Biochemist: What is the target, and where does the binder sit?

Structural biologist: It is a Pyrobaculum protein annotated as a peroxiredoxin. The site combines helices, a little strand and an adjoining loop, and mixes acidic, basic and nonpolar side chains. The structures and effects I describe come from a prediction model and may not match real binding.

Biochemist: The target sequence is: MAKVAVVVVSDDEKFDLALMFAYRSYINKRFSDLKVLFFGPSQRRLAKLEGENLKILSELVQAGVVDSACVRYAENWGLSEEITKRGVRLASFGERLAALLNDGYYTITF

The starting design, an 89-residue minibinder, is: GKEEKEIEKIALQALRESKGKLSKFFETFFEKFYKYYKKERKGKKKVTKNEAYDAYQKYQRAAFKARKAIEKGDEKEFLKEFREGLKNQ

Modelled complex:
């Protein structure tokens, strides 16, 4: 089974599709490993996430599925505290994605 | 164990330095953890930041469960919840 890294860039409806895909993939055990990374515009939506999408995010965070959000973008846009409050760790996107790719993960970008 | 006691000390230092800000706490906690992680492996091969980041995850998750204590600066409550978070992993 494949190892998959879901990269979420979009701050529109594609963000919601990414969360739903990741959640259903996790629940149904579709992959041998699953990671979610937030990068760029999506982090503005992440910082304001609430309601059902926040519940889904929280379950993925507790399951260890959420790898990170980009620290530089979060700092430049003042999002660090709100992203951290939602349980998402901040790290270098480039370093984290490269590590996953070098470990054989496929990427899906939303 | 001995590692857990050292990590608790590092977490309390980060708590004091963070002054109730979660992002500052987790930034500081990882920085101190990485220094500790490298020191414990000094006589071995190079330790990458990504290896430390992966090893850190269980401590980060445990500390996140104690996030309200971090925001309040409550060391006693933090240690209680942090220890419980580690046991449940």
């Amino acid at each position: 089974m494949a190892k998959v890294a879901v990269v979420v860039v979009s701050d529109d409806e594609k963000f919601d599709l990414a969360l739903m895909f990741a959640y259903r993939s996790y629940i149904n055990k579709r992959f041998s490993d699953l990671k979610v990374l937030f990068f760029g515009p999506s982090q503005r939506r992440l910082a304001k996430l609430e309601g059902e999408n926040l519940k889904i995010l929280s379950e993925l965070v507790q399951a260890g599925v959420v790898d990170s959000a980009c620290v530089r973008y979060a700092e430049n846009w003042g999002l660090s505290e709100e992203i951290t409050k939602r349980g998402v760790r901040l790290a270098s996107f480039g370093e984290r994605l490269a590590a996953l790719l070098n470990d054989g993960y496929y990427t899906i970008t939303f | 164990g001995k590692e857990e006691k050292e990590i608790e000390k590092i977490a309390l230092q980060a708590l004091r330095e963070s002054k109730g800000k979660l992002s500052k706490f987790f930034e500081t906690f990882f920085e101190k953890f990485y220094k500790y992680y490298k020191k414990e492996r000094k006589g071995k091969k190079k330790v990458t930041k990504n290896e430390a980041y992966d090893a850190y995850q269980k401590y980060q998750r445990a500390a996140f469960k104690a996030r309200k204590a971090i925001e309040k600066g409550d060391e006693k409550e933090f240690l209680k919840e942090f220890r419980e978070g580690l046991k449940n992993q």

Substitutions are in the binder, each variant built on the best design so far, the template. Is N50S+Q57T favourable?

Structural biologist: No, it is predicted to be highly unfavourable. In the template's third helix, N50 hydrogen-bonds to target R96 and touches A99, while Q57 rests against target R89. The variant has no reliable placement. Shorter side chains may not reach, but I cannot blame either individually.

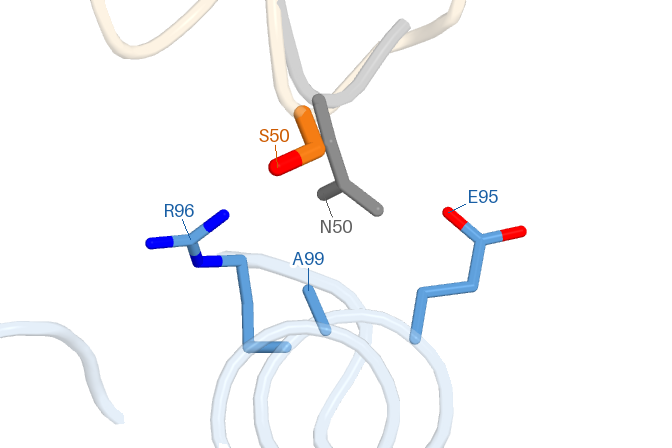
N50S overlaid on the template's pose near target E95, R96 and A99, with the old side chain gray, the new orange and target residues blue. Here and below, any dashes link polar atoms that lie close in one sampled model; a bond that most other predictions lack is treated as absent in the text.

Biochemist: Would L22P make it bind any differently?

Structural biologist: Yes, far more weakly in the prediction. L22, in the second helix, lies against target T84 and K85, and its backbone hydrogen-bonds to target E81. Proline has no amide hydrogen to donate, which may explain why no convincing complex emerges.

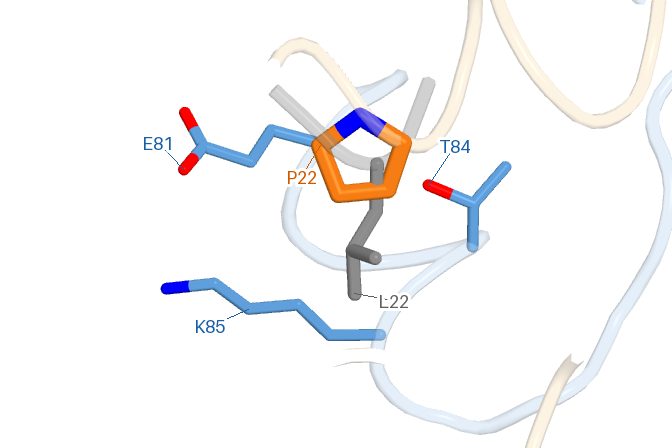
L22P with target E81, T84 and K85.

Biochemist: Is the binder improved by Q57F+R61W?

Structural biologist: It appears not; predicted binding worsens greatly. Q57 meets target R89, and R61, a turn further along, grazes target V61, Q62 and G64. The aromatic replacements leave the pose uncertain, perhaps through crowding by either ring.

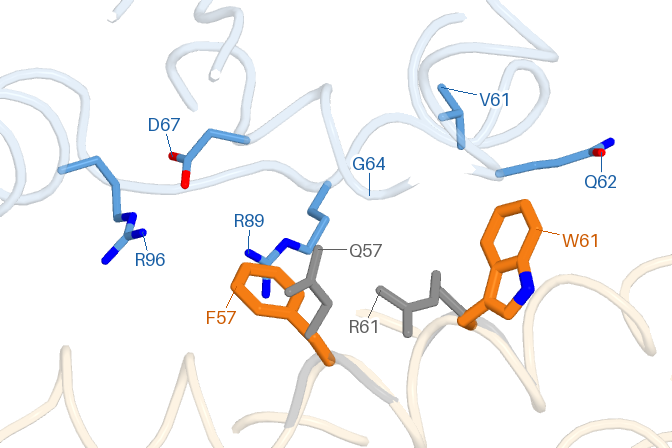
Q57F+R61W overlaid on the template's pose, with target V61, Q62, G64 and R89.

Biochemist: Does K49M+Y53I weaken the interaction?

Structural biologist: Yes, severely, as modelled. K49 only brushes target E95, but Y53 lies against target R89, A91 and R96 and hydrogen-bonds to R89 and the D67 backbone. No dependable pose remains. I suspect the lost tyrosine, though this pair cannot establish that.

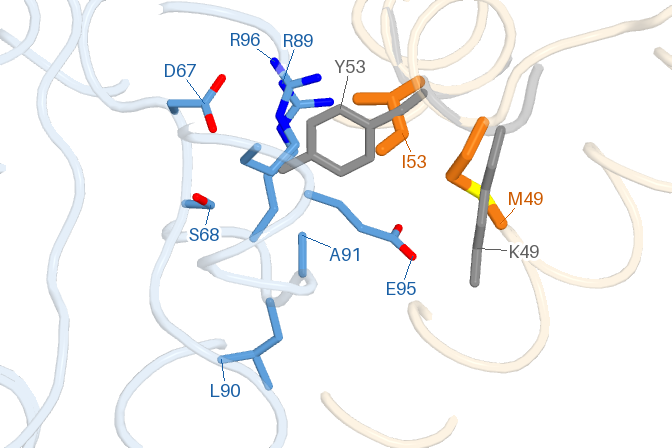
K49M+Y53I overlaid on the template's pose, with target D67, R89, A91, E95 and R96.

Biochemist: Your verdict on S23A+Q60W: tighter, looser or the same?

Structural biologist: Tighter, by prediction, so this becomes the template. A23 gives up serine's side-chain hydrogen bond to target E81 but keeps the backbone one and the contact with target S80. Where Q60 met only target R89, W60 covers G87, V88 and R89. Binder K21 also settles against E81. A broad ring plausibly suits that loop, though neither substitution is tested alone.

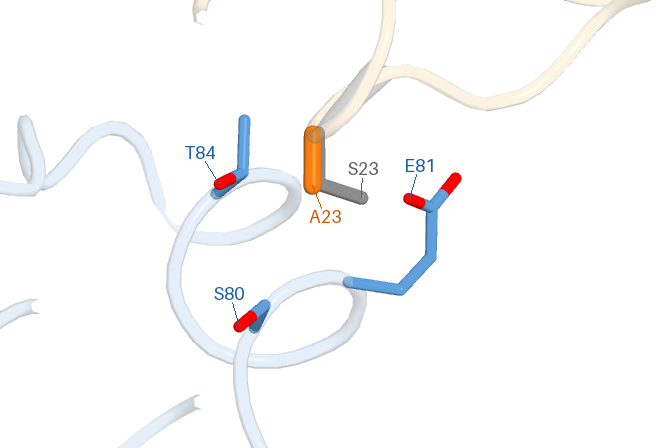
S23A with target S80, E81 and T84.

Biochemist: Would binding suffer with F64V?

Structural biologist: Yes, it is expected to suffer badly. F64, on the third helix, sits against target K85 and G87, and valine yields no trustworthy placement. Glycine leaves backbone exposed for a ring to cover, and valine is probably too short.

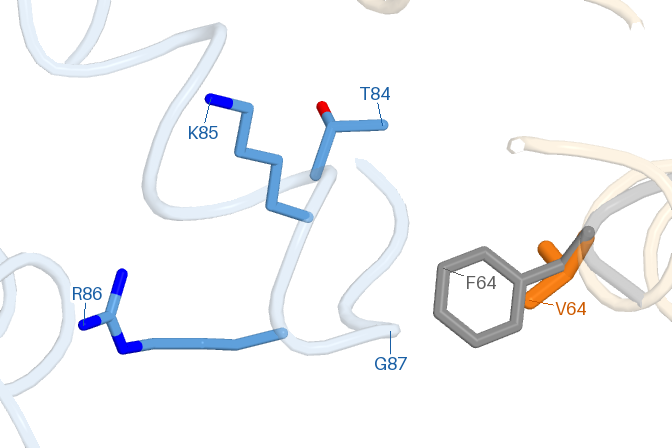
F64V overlaid on the template's pose, with target T84, K85, R86 and G87.

Biochemist: Is Y53L a favourable change?

Structural biologist: No, the prediction is strongly unfavourable. Leucine keeps the backbone hydrogen bond to target R89 but loses tyrosine's other bonds and all its packing. The binder shifts, and its Q57 leaves R89. Hydrophobicity alone seems no substitute for the ring and hydroxyl.

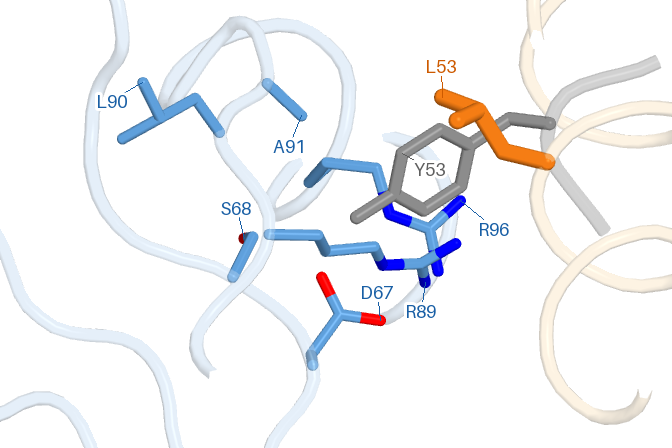
Y53L with target D67, R89, A91 and R96.

Biochemist: Would L22V+Y53L bind any differently?

Structural biologist: Yes, much more weakly, as computed, with no credible pose. Valine may fall short of target T84 and K85, which L22 reaches. But Y53L is already damaging alone, so valine's share is unknown.

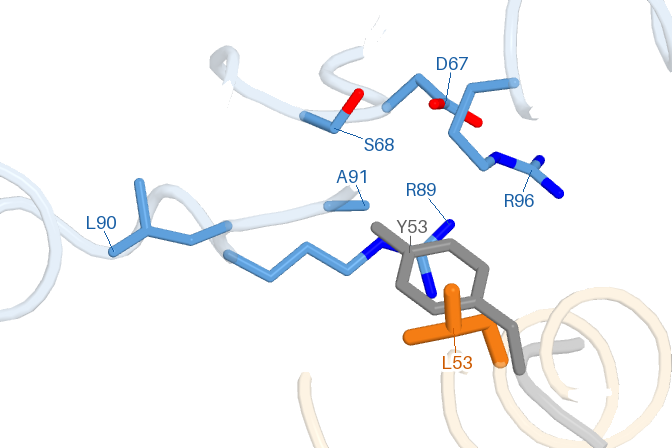
Y53L with target D67, S68, R89, A91 and R96.

Biochemist: Does A23S+F64V improve the binder?

Structural biologist: It appears not; modelled binding is far worse. Serine could restore its hydrogen bond to target E81, but the pose is too uncertain to tell. It evidently does not make up for removing F64's ring from target K85 and G87.

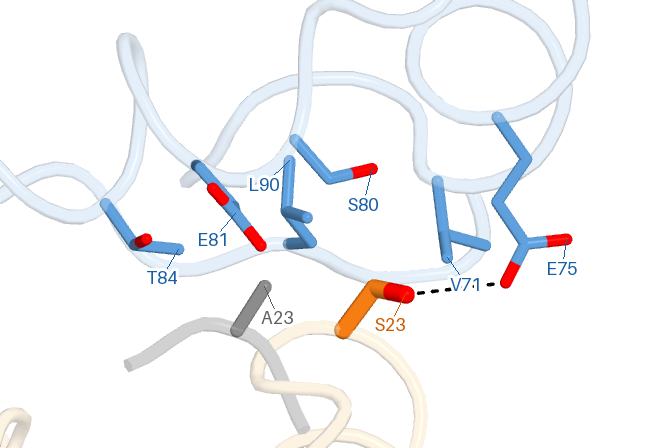
A23S with target S80, E81 and T84.

Biochemist: Does K21D weaken the interaction?

Structural biologist: Yes, a large weakening is predicted. K21, in a binder loop, leans on target E81, and with aspartate the binder finds no convincing position. Putting a negative charge beside that glutamate probably causes repulsion.

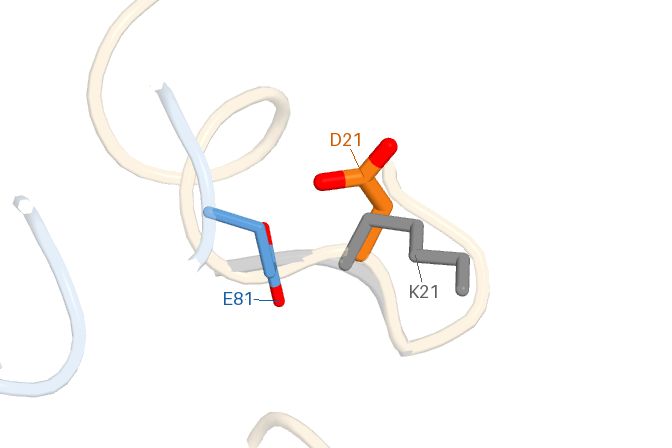
K21D overlaid on the template's pose, with target E81.

Biochemist: And Y56S: tighter, looser or the same?

Structural biologist: Much tighter in the model, and it becomes the template. Y56, on the third helix, hardly meets target R89, whereas serine hydrogen-bonds to it. Binder Y53 loses its side-chain bond to R89, and Q57 its packing there. Removing the bulky ring may let the arginine settle against a small polar partner.

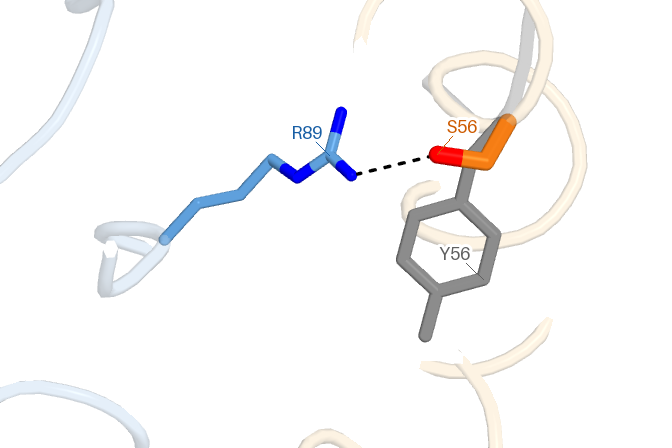
Y56S with target R89.

Biochemist: Would binding suffer with N50L?

Structural biologist: Yes, it is predicted to suffer. In this template N50 hydrogen-bonds to target R96 and the E95 backbone. Leucine keeps only the contact with target A99, so the polar amide seems to be what counts.

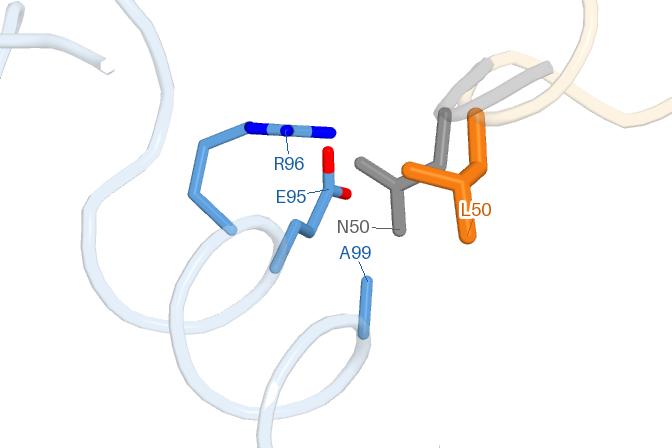
N50L with target E95, R96 and A99.

Biochemist: Is A23Y+F30E favourable?

Structural biologist: Neutral, by prediction, so the template stays. Y23 keeps alanine's contacts, adds packing against target E75 and L90, and hydrogen-bonds to E75. Further along the second helix, E30 forms a salt bridge with target R89, which F30 only skims. These contacts do not explain the lack of gain.

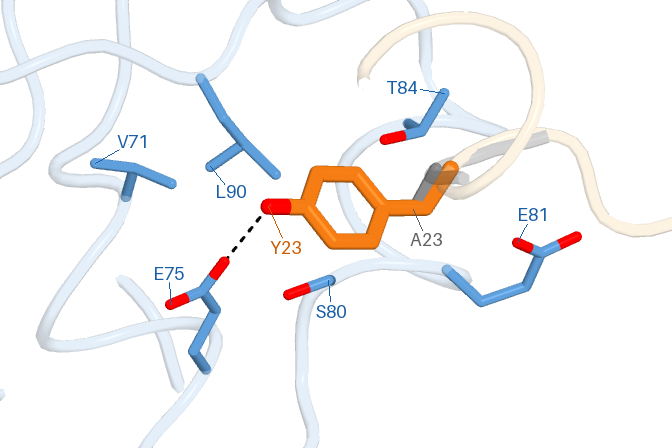
A23Y with target E75, S80, E81 and L90.

Biochemist: Would L22P+F30Y change the binding?

Structural biologist: Yes, it is expected to be far weaker. Proline loses leucine's backbone bond to target E81 and its snug fit against T84 and K85. Y30, like F30, scarcely reaches target R89. Binder A23 gains contact with E81 and binder E71 moves away from it, but proline's damage seems to dominate, as it does alone.

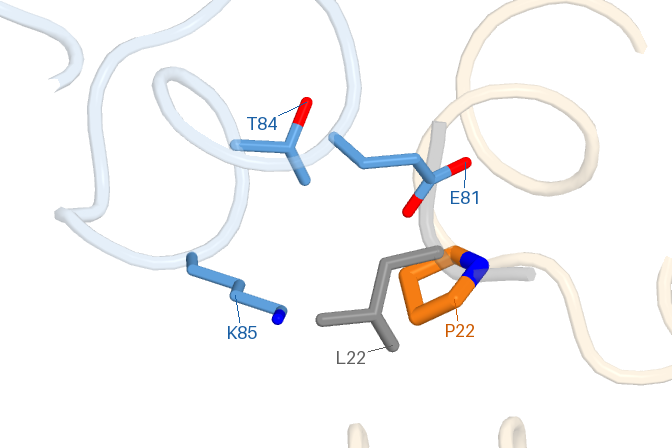
L22P with target E81, T84 and K85.

Biochemist: Is the binder improved by R61H+E71N?

Structural biologist: It appears not; predicted binding hardly changes, and the template stays. R61 now hydrogen-bonds to the backbone of target Q62, while histidine makes no consistent contact. N71 removes a negative charge near target E81, and binder L22 gains packing there. The effects may cancel, or both may be small.

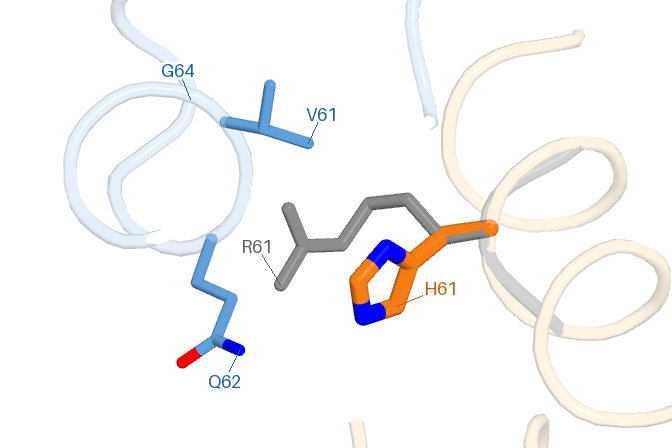
R61H with target V61, Q62 and G64.

Biochemist: Does Y53L+D54W weaken the interaction?

Structural biologist: Yes, greatly, in the prediction. L53 again retains only the backbone bond to target R89. W54 trades aspartate's salt bridge with target R96 for glancing contact with K35 and R96, and binder N50 leaves target A99. Since Y53L is harmful alone, the salt bridge's worth remains unclear.

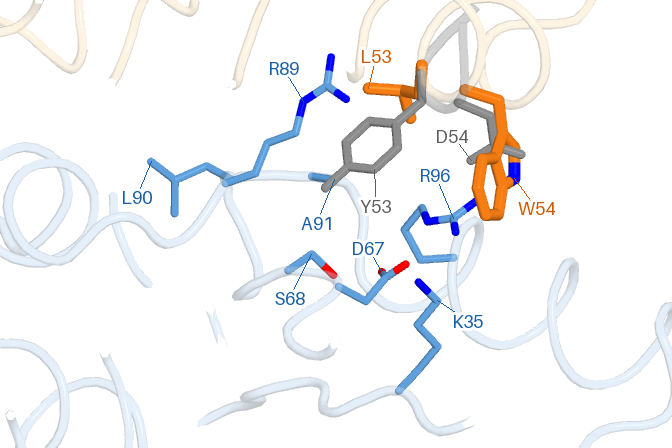
Y53L+D54W with target K35, D67, R89 and R96.

Biochemist: What about S56E+E71W: tighter, looser or the same?

Structural biologist: Far looser, as modelled, with no reliable pose. S56 hydrogen-bonds to target R89, and E71 lies near target E81. Glutamate might seem to suit arginine but could be too long here; alternatively, the tryptophan may not fit.

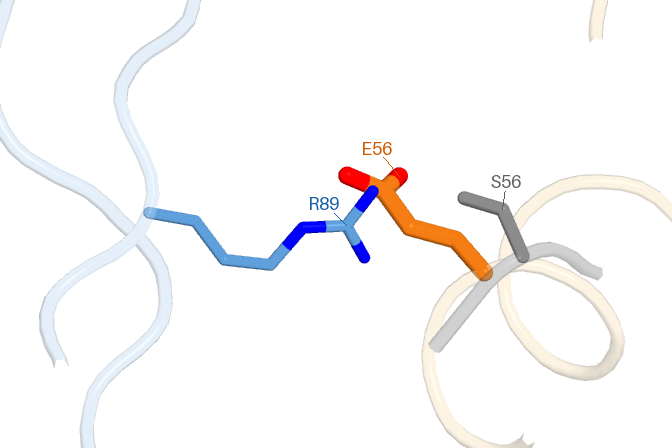
S56E overlaid on the template's pose, with target R89.

Biochemist: Which design comes out best?

Structural biologist: The one carrying S23A+Q60W+Y56S, with a confidently modelled interface and far better predicted binding than the start. Its sequence is: GKEEKEIEKIALQALRESKGKLAKFFETFFEKFYKYYKKERKGKKKVTKNEAYDASQKYWRAAFKARKAIEKGDEKEFLKEFREGLKNQ

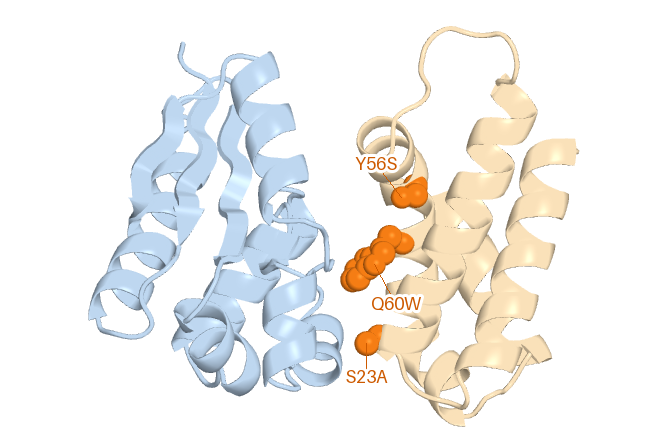
The whole final complex, with the target pale blue, the binder pale orange and side chains that differ from the start as orange spheres.

Biochemist: So what does this target want from a binder?

Structural biologist: The predictions favor aromatic cover of the target's G87 to A91 stretch, from binder Y53, F64 and probably W60, with Y53 also bonding to the D67 backbone. Target R89 is best served by a small polar S56, with Q57 also hydrogen-bonding to it in the final model. Target R96 pairs with binder N50's amide and D54's carboxylate. Around target E81, they favor K21, a leucine at 22 and backbone hydrogen bonds from 22 and 23. Binder positions 23, 30, 61 and 71 tolerate some changes, at least in pairs. The predictions argue against aspartate at 21, proline at 22, leucine at 50, a tyrosine at 56, and replacing the rings at 53 or 64 with smaller aliphatic side chains.